# Reading a minibinder interface on dephospho-CoA kinase

The target is GTP-dependent dephospho-CoA kinase from Desulfurococcales.

Target sequence: MKKTIPVLELPYYMRKTLSIPLSTLYISDKHEIKGLVVDYSVGDIVSRNMRSKYKVVDGKTKRTDIIKKPTSRKYITIVNPRGTISLNTRTLLKAYNIHGYFVKGEEDLIVIGIGCERKTRIVYGQPNIGVVVVDSNPYRMVNIIKTFKPNINVYD

Starting minibinder: MKKKVTEKELKEAIEYVFKKDKDPKFQKAILDNLDEDKEYDDDEGKQYESFYSGLKLFINHFDSKKQ

Folding the sequences together gives this model.
């Protein structure tokens, strides 16, 4: 089923800036920090290895069919095209009785979407290096998304 | 705290976003997603909460004078 979805699109000139860790990078082969509990984990490996209230996974290493994941946990599918923060990512911020989110597309920029709505602790993986822990600053995150461009995308 | 989003609040948010972005394709995409976002239709109010929160992403993007 195809959808046209409103997005905020990352300008290509900002990609190098956002490839730098948003906050403190912790070196960890296992993508974990023992004893640290966070509000959001973004990424399959950190979500498996760290304790978080909400988990955001893209399913690329797993099938896009989220039904095969453990049924004891509630997951909502959200659509977030590559290089964007979509209208659909908002469900993370209003989720109730939801354990996690399965992302069709890419979850990288969702960290910014979460951080611009609330002060919260987010962890995401830095491939082959470790994890980044962000205690979000909504004002900083809003300033980042002001550089984005409103657009529409077709996805799925 | 579970916030209830009223129809009035949703309408005001849509109007604000449409004032900031006049592109008819973008506006149509917003309205199309309001009609299609029924997967959480266990309560009429929950559709409003989900969509309203999505609009806040754009409101935050556009809002240069929010204090």
């Amino acid at each position: 089923m195809k959808k046209t979805i409103p997005v905020l699109e990352l300008p290509y000139y900002m990609r190098k800036t956002l490839s730098i860790p948003l906050s403190t990078l912790y070196i960890s082969d296992k993508h974990e920090i023992k004893g640290l509990v966070v509000d959001y984990s973004v990424g399959d490996i950190v979500s498996r290895n760290m304790r978080s209230k909400y988990k955001v996974v893209d399913g690329k290493t797993k099938r896009t069919d989220i039904i095969k994941k453990p049924t004891s946990r509630k997951y909502i599918t959200i659509v977030n095209p590559r290089g964007t923060i979509s209208l659909n990512t908002r469900t993370l911020l209003k989720a109730y009785n939801i354990h996690g989110y399965f992302v069709k597309g890419e979850e990288d920029l969702i960290v910014i979407g979460i951080g611009c709505e609330r002060k919260t602790r987010i962890v995401y993986g830095q491939p082959n290096i470790g994890v980044v822990v962000v205690d979000s600053n909504p004002y900083r995150m809003v300033n980042i998304i002001k550089t984005f461009k409103p657009n529409i995308n077709v996805y799925d | 705290m579970k916030k209830k989003v009223t129809e009035k609040e949703l309408k005001e948010a849509i109007e604000y976003v449409f004032k900031k972005d006049k592109d008819p394709k973008f506006q149509k995409a917003i309205l199309d997603n309001l009609d299609e976002d029924k997967e959480y239709d266990d309560d009429e109010g929950k559709q409003y909460e989900s969509f309203y929160s999505g609009l806040k992403l754009f409101i935050n993007h556009f809002d240069s004078k929010k204090q």

All structures and outcomes described here are computed, and none has been measured in an experiment.

## The face toward target P6, L87 and R90

Round 1. In the binder, A29 on helix 2 rests against target P6, and S53 on helix 3 against target R90. What does A29I+S53E do?

Result: The pair is predicted to destabilize the complex severely, leaving no reliable bound arrangement. Isoleucine may crowd the proline, or glutamate may fit poorly despite the nearby arginine, but the two effects cannot be separated. The starting sequence remains the working design.

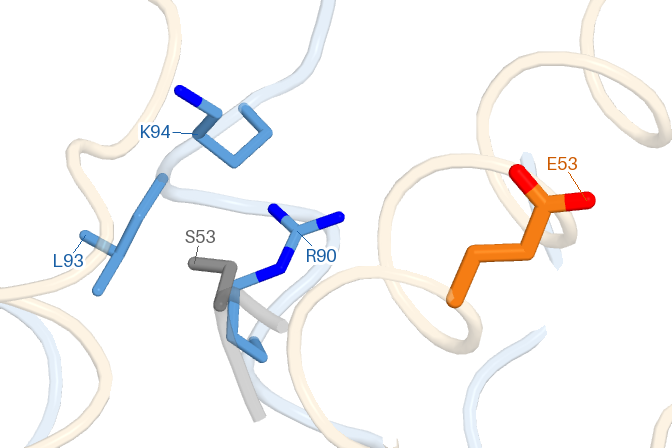
S53E near target R90, L93 and K94, overlaid on the earlier pose, with the old side chain gray, the new one orange and target residues blue. Dashes in these pictures mark polar contacts in a single prediction; the discussion ignores those that don't recur across predictions.

Round 2. Binder L55, on helix 3, only grazes target L87. How does the design respond to L55K?

Result: The modelled interface deteriorates sharply, and the binder cannot be placed with confidence. So light a contact does not explain this. Leucine may instead support the binder's own fold, a job that a charged side chain would do poorly.

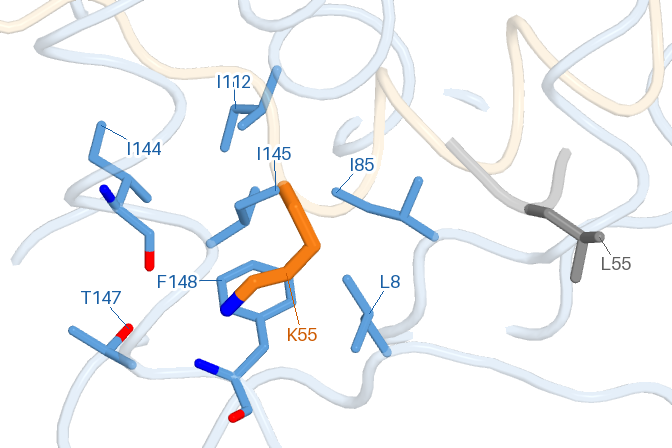
L55K overlaid on the earlier pose, with target residues including L8, I85 and I145.

Round 3. Binder F58, also on helix 3, lies against target P6, V7, L8 and L87. What follows from F58A?

Result: The variant is predicted to bind far more weakly, with no dependable pose. A methyl group probably leaves empty most of the hydrophobic space that the ring fills.

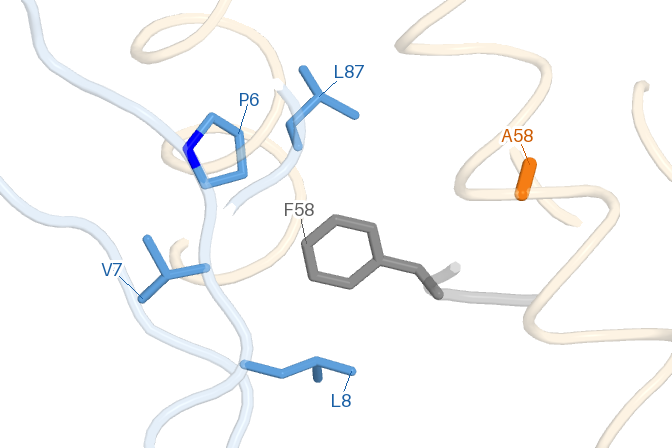
F58A overlaid on the earlier pose, beside target P6, V7, L8 and L87.

## Helix 2 and the middle of helix 3

Round 4. Binder D42, on helix 2, has no lasting contact with the target. What happens when D42K reverses its charge?

Result: The replacement is predicted to be beneficial, and K42 enters the working design. Lysine makes no steady contact either, so the contacts offer no explanation. One possibility is that it eases repulsion within the binder's acidic stretch, which includes D41, D43 and E44.

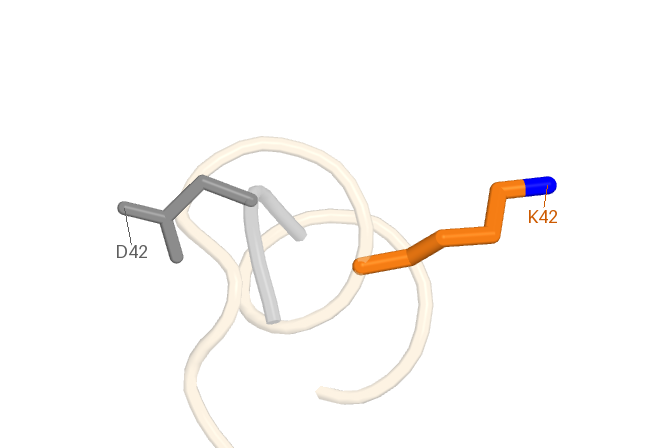
D42K with the old binder overlaid on the new pose, and no target residue near enough to be drawn.

Round 5. Binder F26, on helix 2, sits against target P6 and I152, while L57 on helix 3 meets target L8 and I85. How does F26Y+L57K fare?

Result: Together they are predicted to impair binding greatly, and no trustworthy pose emerges. Both bring polar groups to nonpolar contacts. Burying a lysine seems costlier than adding a hydroxyl, but this round cannot apportion the loss.

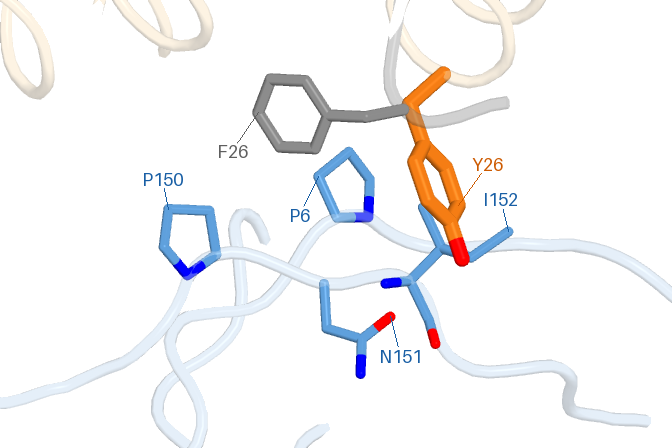
F26Y overlaid on the earlier pose, near target P6, P150, N151 and I152.

Round 6. Binder S50, on helix 3, just brushes target R90. What is the effect of removing its hydroxyl with S50A?

Result: The replacement is predicted to be strongly deleterious, and the binder's placement becomes uncertain. The faint contact hardly accounts for that, although a hydroxyl could provide useful hydrogen bonding beside an arginine.

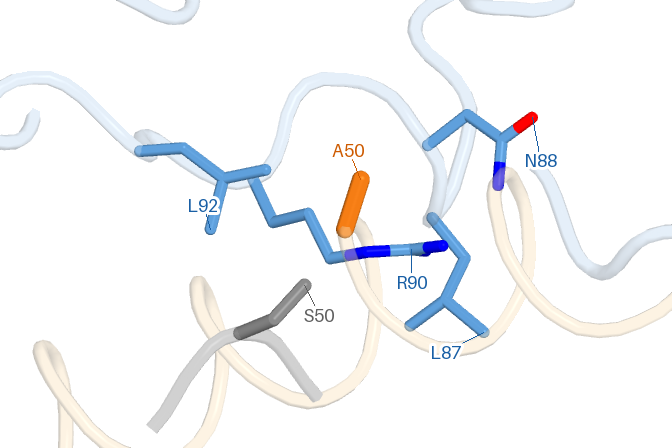
S50A overlaid on the earlier pose, near target L87, N88, R90 and L92.

Round 7. What does F26M do at the binder's contact with target P6 and I152?

Result: The variant is predicted to bind more weakly, so F26 stays. Methionine keeps both partners and also reaches target P150 and N151. Elsewhere, binder Y40 picks up target I76 and R90, and binder S53 picks up target L92. More contacts need not mean a better fit: a flat, rigid ring probably stacks on the proline better than a flexible chain does.

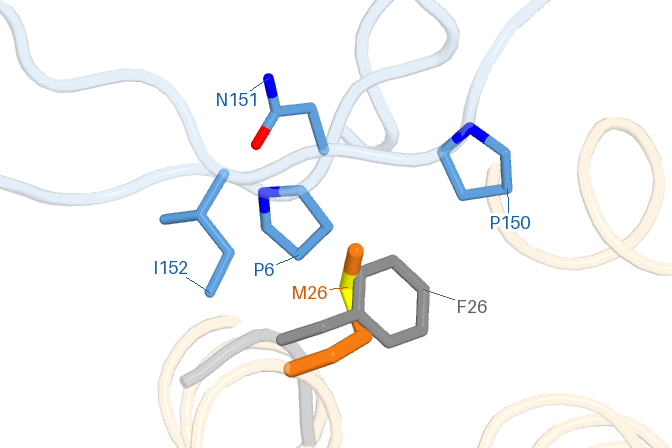
F26M beside target P6, P150, N151 and I152.

Round 8. Binder L57 nestles against target L8 and I85. What comes of L57N, a polar side chain of similar size?

Result: It is predicted to destabilize the complex greatly, with no convincing bound arrangement. The amide probably gives up water without finding hydrogen-bond partners among these aliphatic side chains. The same preference for a nonpolar residue would fit the lysine in round 5.

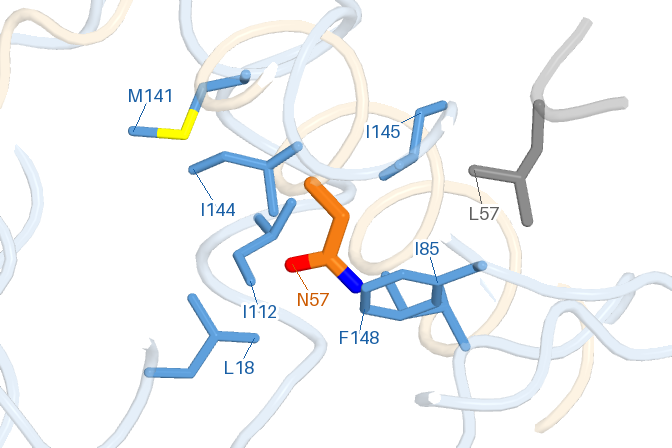
L57N overlaid on the earlier pose, with target residues including I85, I112 and I145.

## The C-terminal part of helix 3

Round 9. The backbone of binder D63 hydrogen-bonds to target K146 in the starting design, but the residue has no steady contact in the working design. What does D63N change?

Result: The replacement is predicted to be neutral and is not kept. N63 shows the backbone hydrogen bond to K146. That bond needs no particular side chain, and the aspartate's charge apparently matters little.

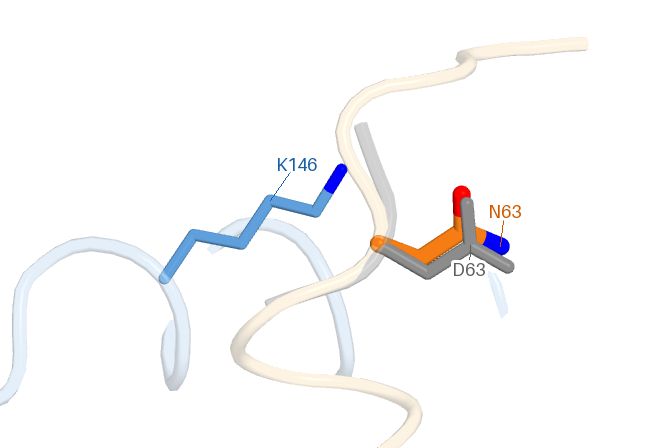
D63N next to target K146.

Round 10. Binder F58 covers target P6, V7, L8 and L87. How does another sizeable hydrophobic side chain, F58M, compare?

Result: The modelled interface deteriorates drastically, and no pose can be trusted. Taken with F58A, this suggests that being nonpolar is not enough here and that the site needs the breadth and rigidity of the ring.

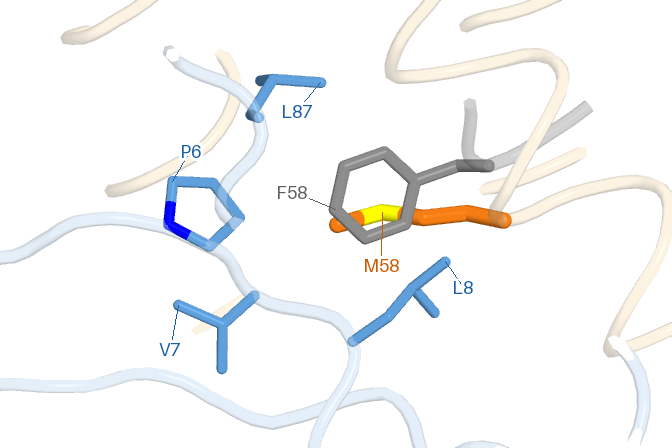
F58M among target P6, V7, L8 and L87.

Round 11. Binder F62 leans on target P150. What does adding a hydroxyl through F62Y do?

Result: Predicted binding is essentially unchanged, and the working design keeps F62. Tyrosine lies against P150 too. The ring likely supplies the contact, while the hydroxyl can stay in water.

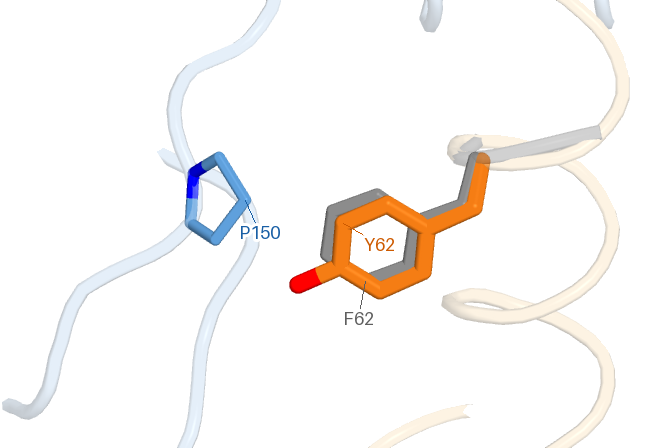
F62Y against target P150.

Round 12. With binder F62 on target P150 and D63 lacking a steady partner, what is the outcome of F62E+D63S?

Result: The variant is predicted to bind much more weakly and has no reliable placement. Losing the ring on the proline is a plausible cause, since the preceding replacements at these positions are tolerated. Neither glutamate nor serine is tested alone, however.

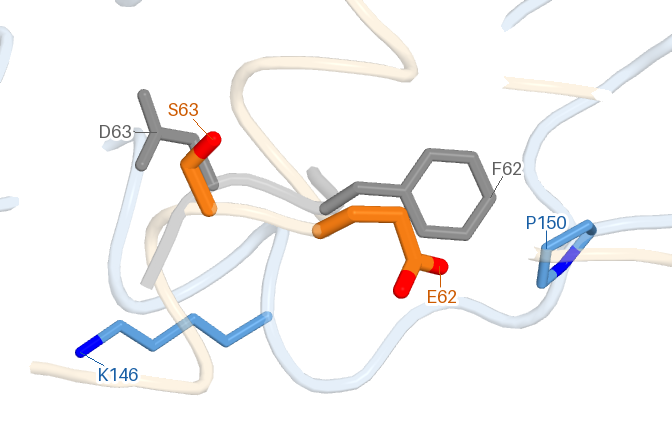
F62E+D63S near target K146 and P150.

## Around the target's N-terminal strand and L87

Round 13. On binder helix 2, A29 touches target P6, while D41 makes no consistent contact. How does A29S+D41F perform?

Result: The pair is predicted to stabilize the complex, and both replacements join the working design. S29 keeps the P6 contact and hydrogen-bonds to the side chain and backbone of target T4. F41 settles against target I76 and R90. Binder S53 also gains a contact with target L92 and a hydrogen bond to target E117.

Serine plausibly adds polar bonding with little extra bulk, and phenylalanine covers surface that aspartate leaves unused. Either or both could account for the gain.

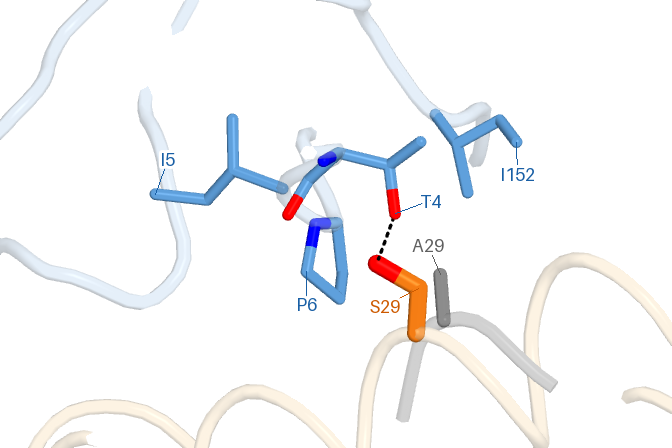
A29S beside target T4, I5, P6 and I152.

Round 14. Binder N33, on helix 2, hydrogen-bonds to the backbone of target T4 and touches target L87. What happens with N33L?

Result: The replacement is predicted to impair binding heavily. Leucine contacts target P6, L87 and N88, but cannot form the amide's hydrogen bond, and the binder shifts. Binder S29 loses its bonds to T4, and F41 leaves target I76.

New contacts do not compensate: binder S53 meets target K94, F58 meets target P150, and H61 bonds to the backbone of target F148. Asparagine therefore seems to hold helix 2 in register with the target strand.

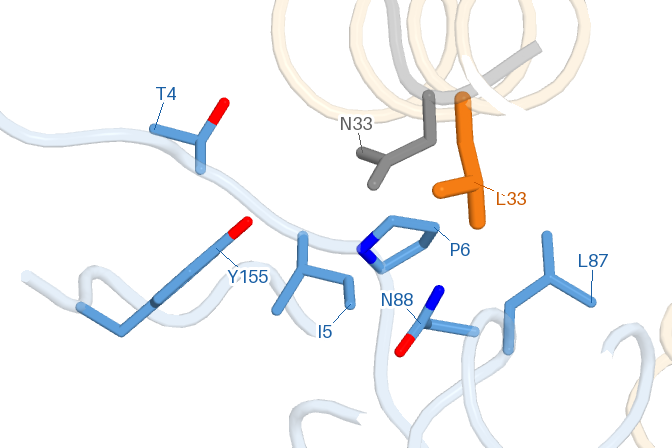
N33L with target residues including T4, P6, L87 and N88.

Round 15. Binder E36, on helix 2, forms a salt bridge with target K3. What does E36Y do?

Result: The modelled interface improves, and Y36 is carried into the working design. Tyrosine packs against K3 in place of the salt bridge, while binder S53 loses its contact with target L92. An exposed ion pair is often worth little in water, and a ring lying along the lysine's hydrocarbon chain may offer more.

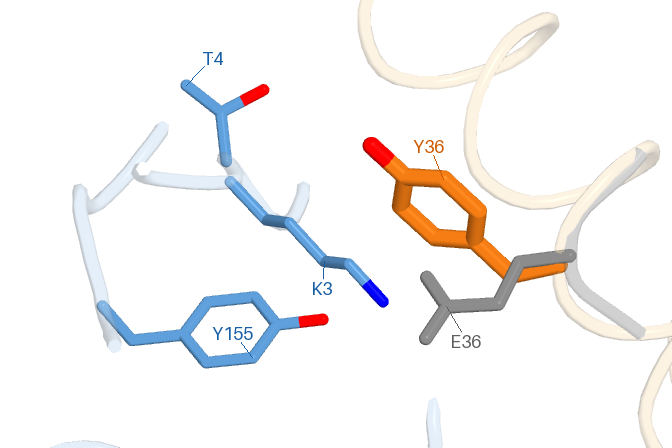
E36Y near target K3, T4 and Y155.

Round 16. Binder L55 has only a glancing contact with target L87. How does L55R fare?

Result: It is predicted to be highly deleterious, leaving the bound position unresolved. As with lysine, the target contact is too slight to explain the loss. Both outcomes fit a position where a long, positively charged side chain disturbs the binder's own packing.

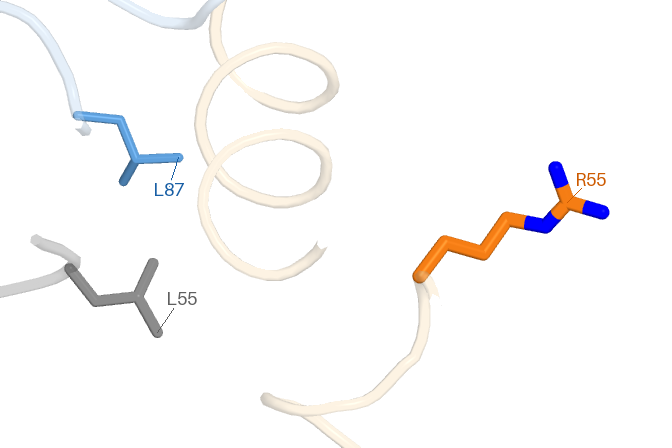
L55R overlaid on the earlier pose, near target L87.

## What this target wants from a binder

The best design carries A29S+E36Y+D41F+D42K. It has a confidently modelled interface and is predicted to bind far more tightly than the starting design.

Final minibinder: MKKKVTEKELKEAIEYVFKKDKDPKFQKSILDNLDYDKEYFKDEGKQYESFYSGLKLFINHFDSKKQ

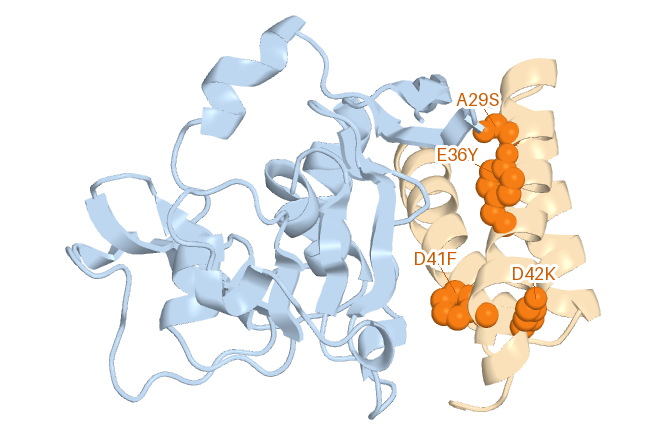
The final complex, with the target pale blue, the binder pale orange and the side chains that differ from the start as orange spheres.

The predictions favor a hydrophobic center built on target P6, V7, L8, I85 and L87. The binder serves it with phenylalanine at 26 and 58 and leucine at 57, while either phenylalanine or tyrosine at 62 suits target P150. Binder I30, F51 and H61 also line the interface, but their preferences are untested.

Around that center, the predictions favor small polar side chains. Binder N33 and S29 hydrogen-bond to the target strand at T4, and in the final model binder S50 and S53 bond to target R90 and T91, respectively. Farther along helix 2, Y36 lies on target K3 and F41 on target I76, although S29 and F41 are supported only as a pair. Lysine is favored over aspartate at 42 without any steady target contact.

The models argue against methionine at 26 or 58, alanine at 50 or 58, asparagine at 57, leucine at 33 and positive charge at 55. At this site they reward rings on the nonpolar surfaces and hydrogen bonds along the target's strand, and even a binder residue with little target contact may need to be preserved.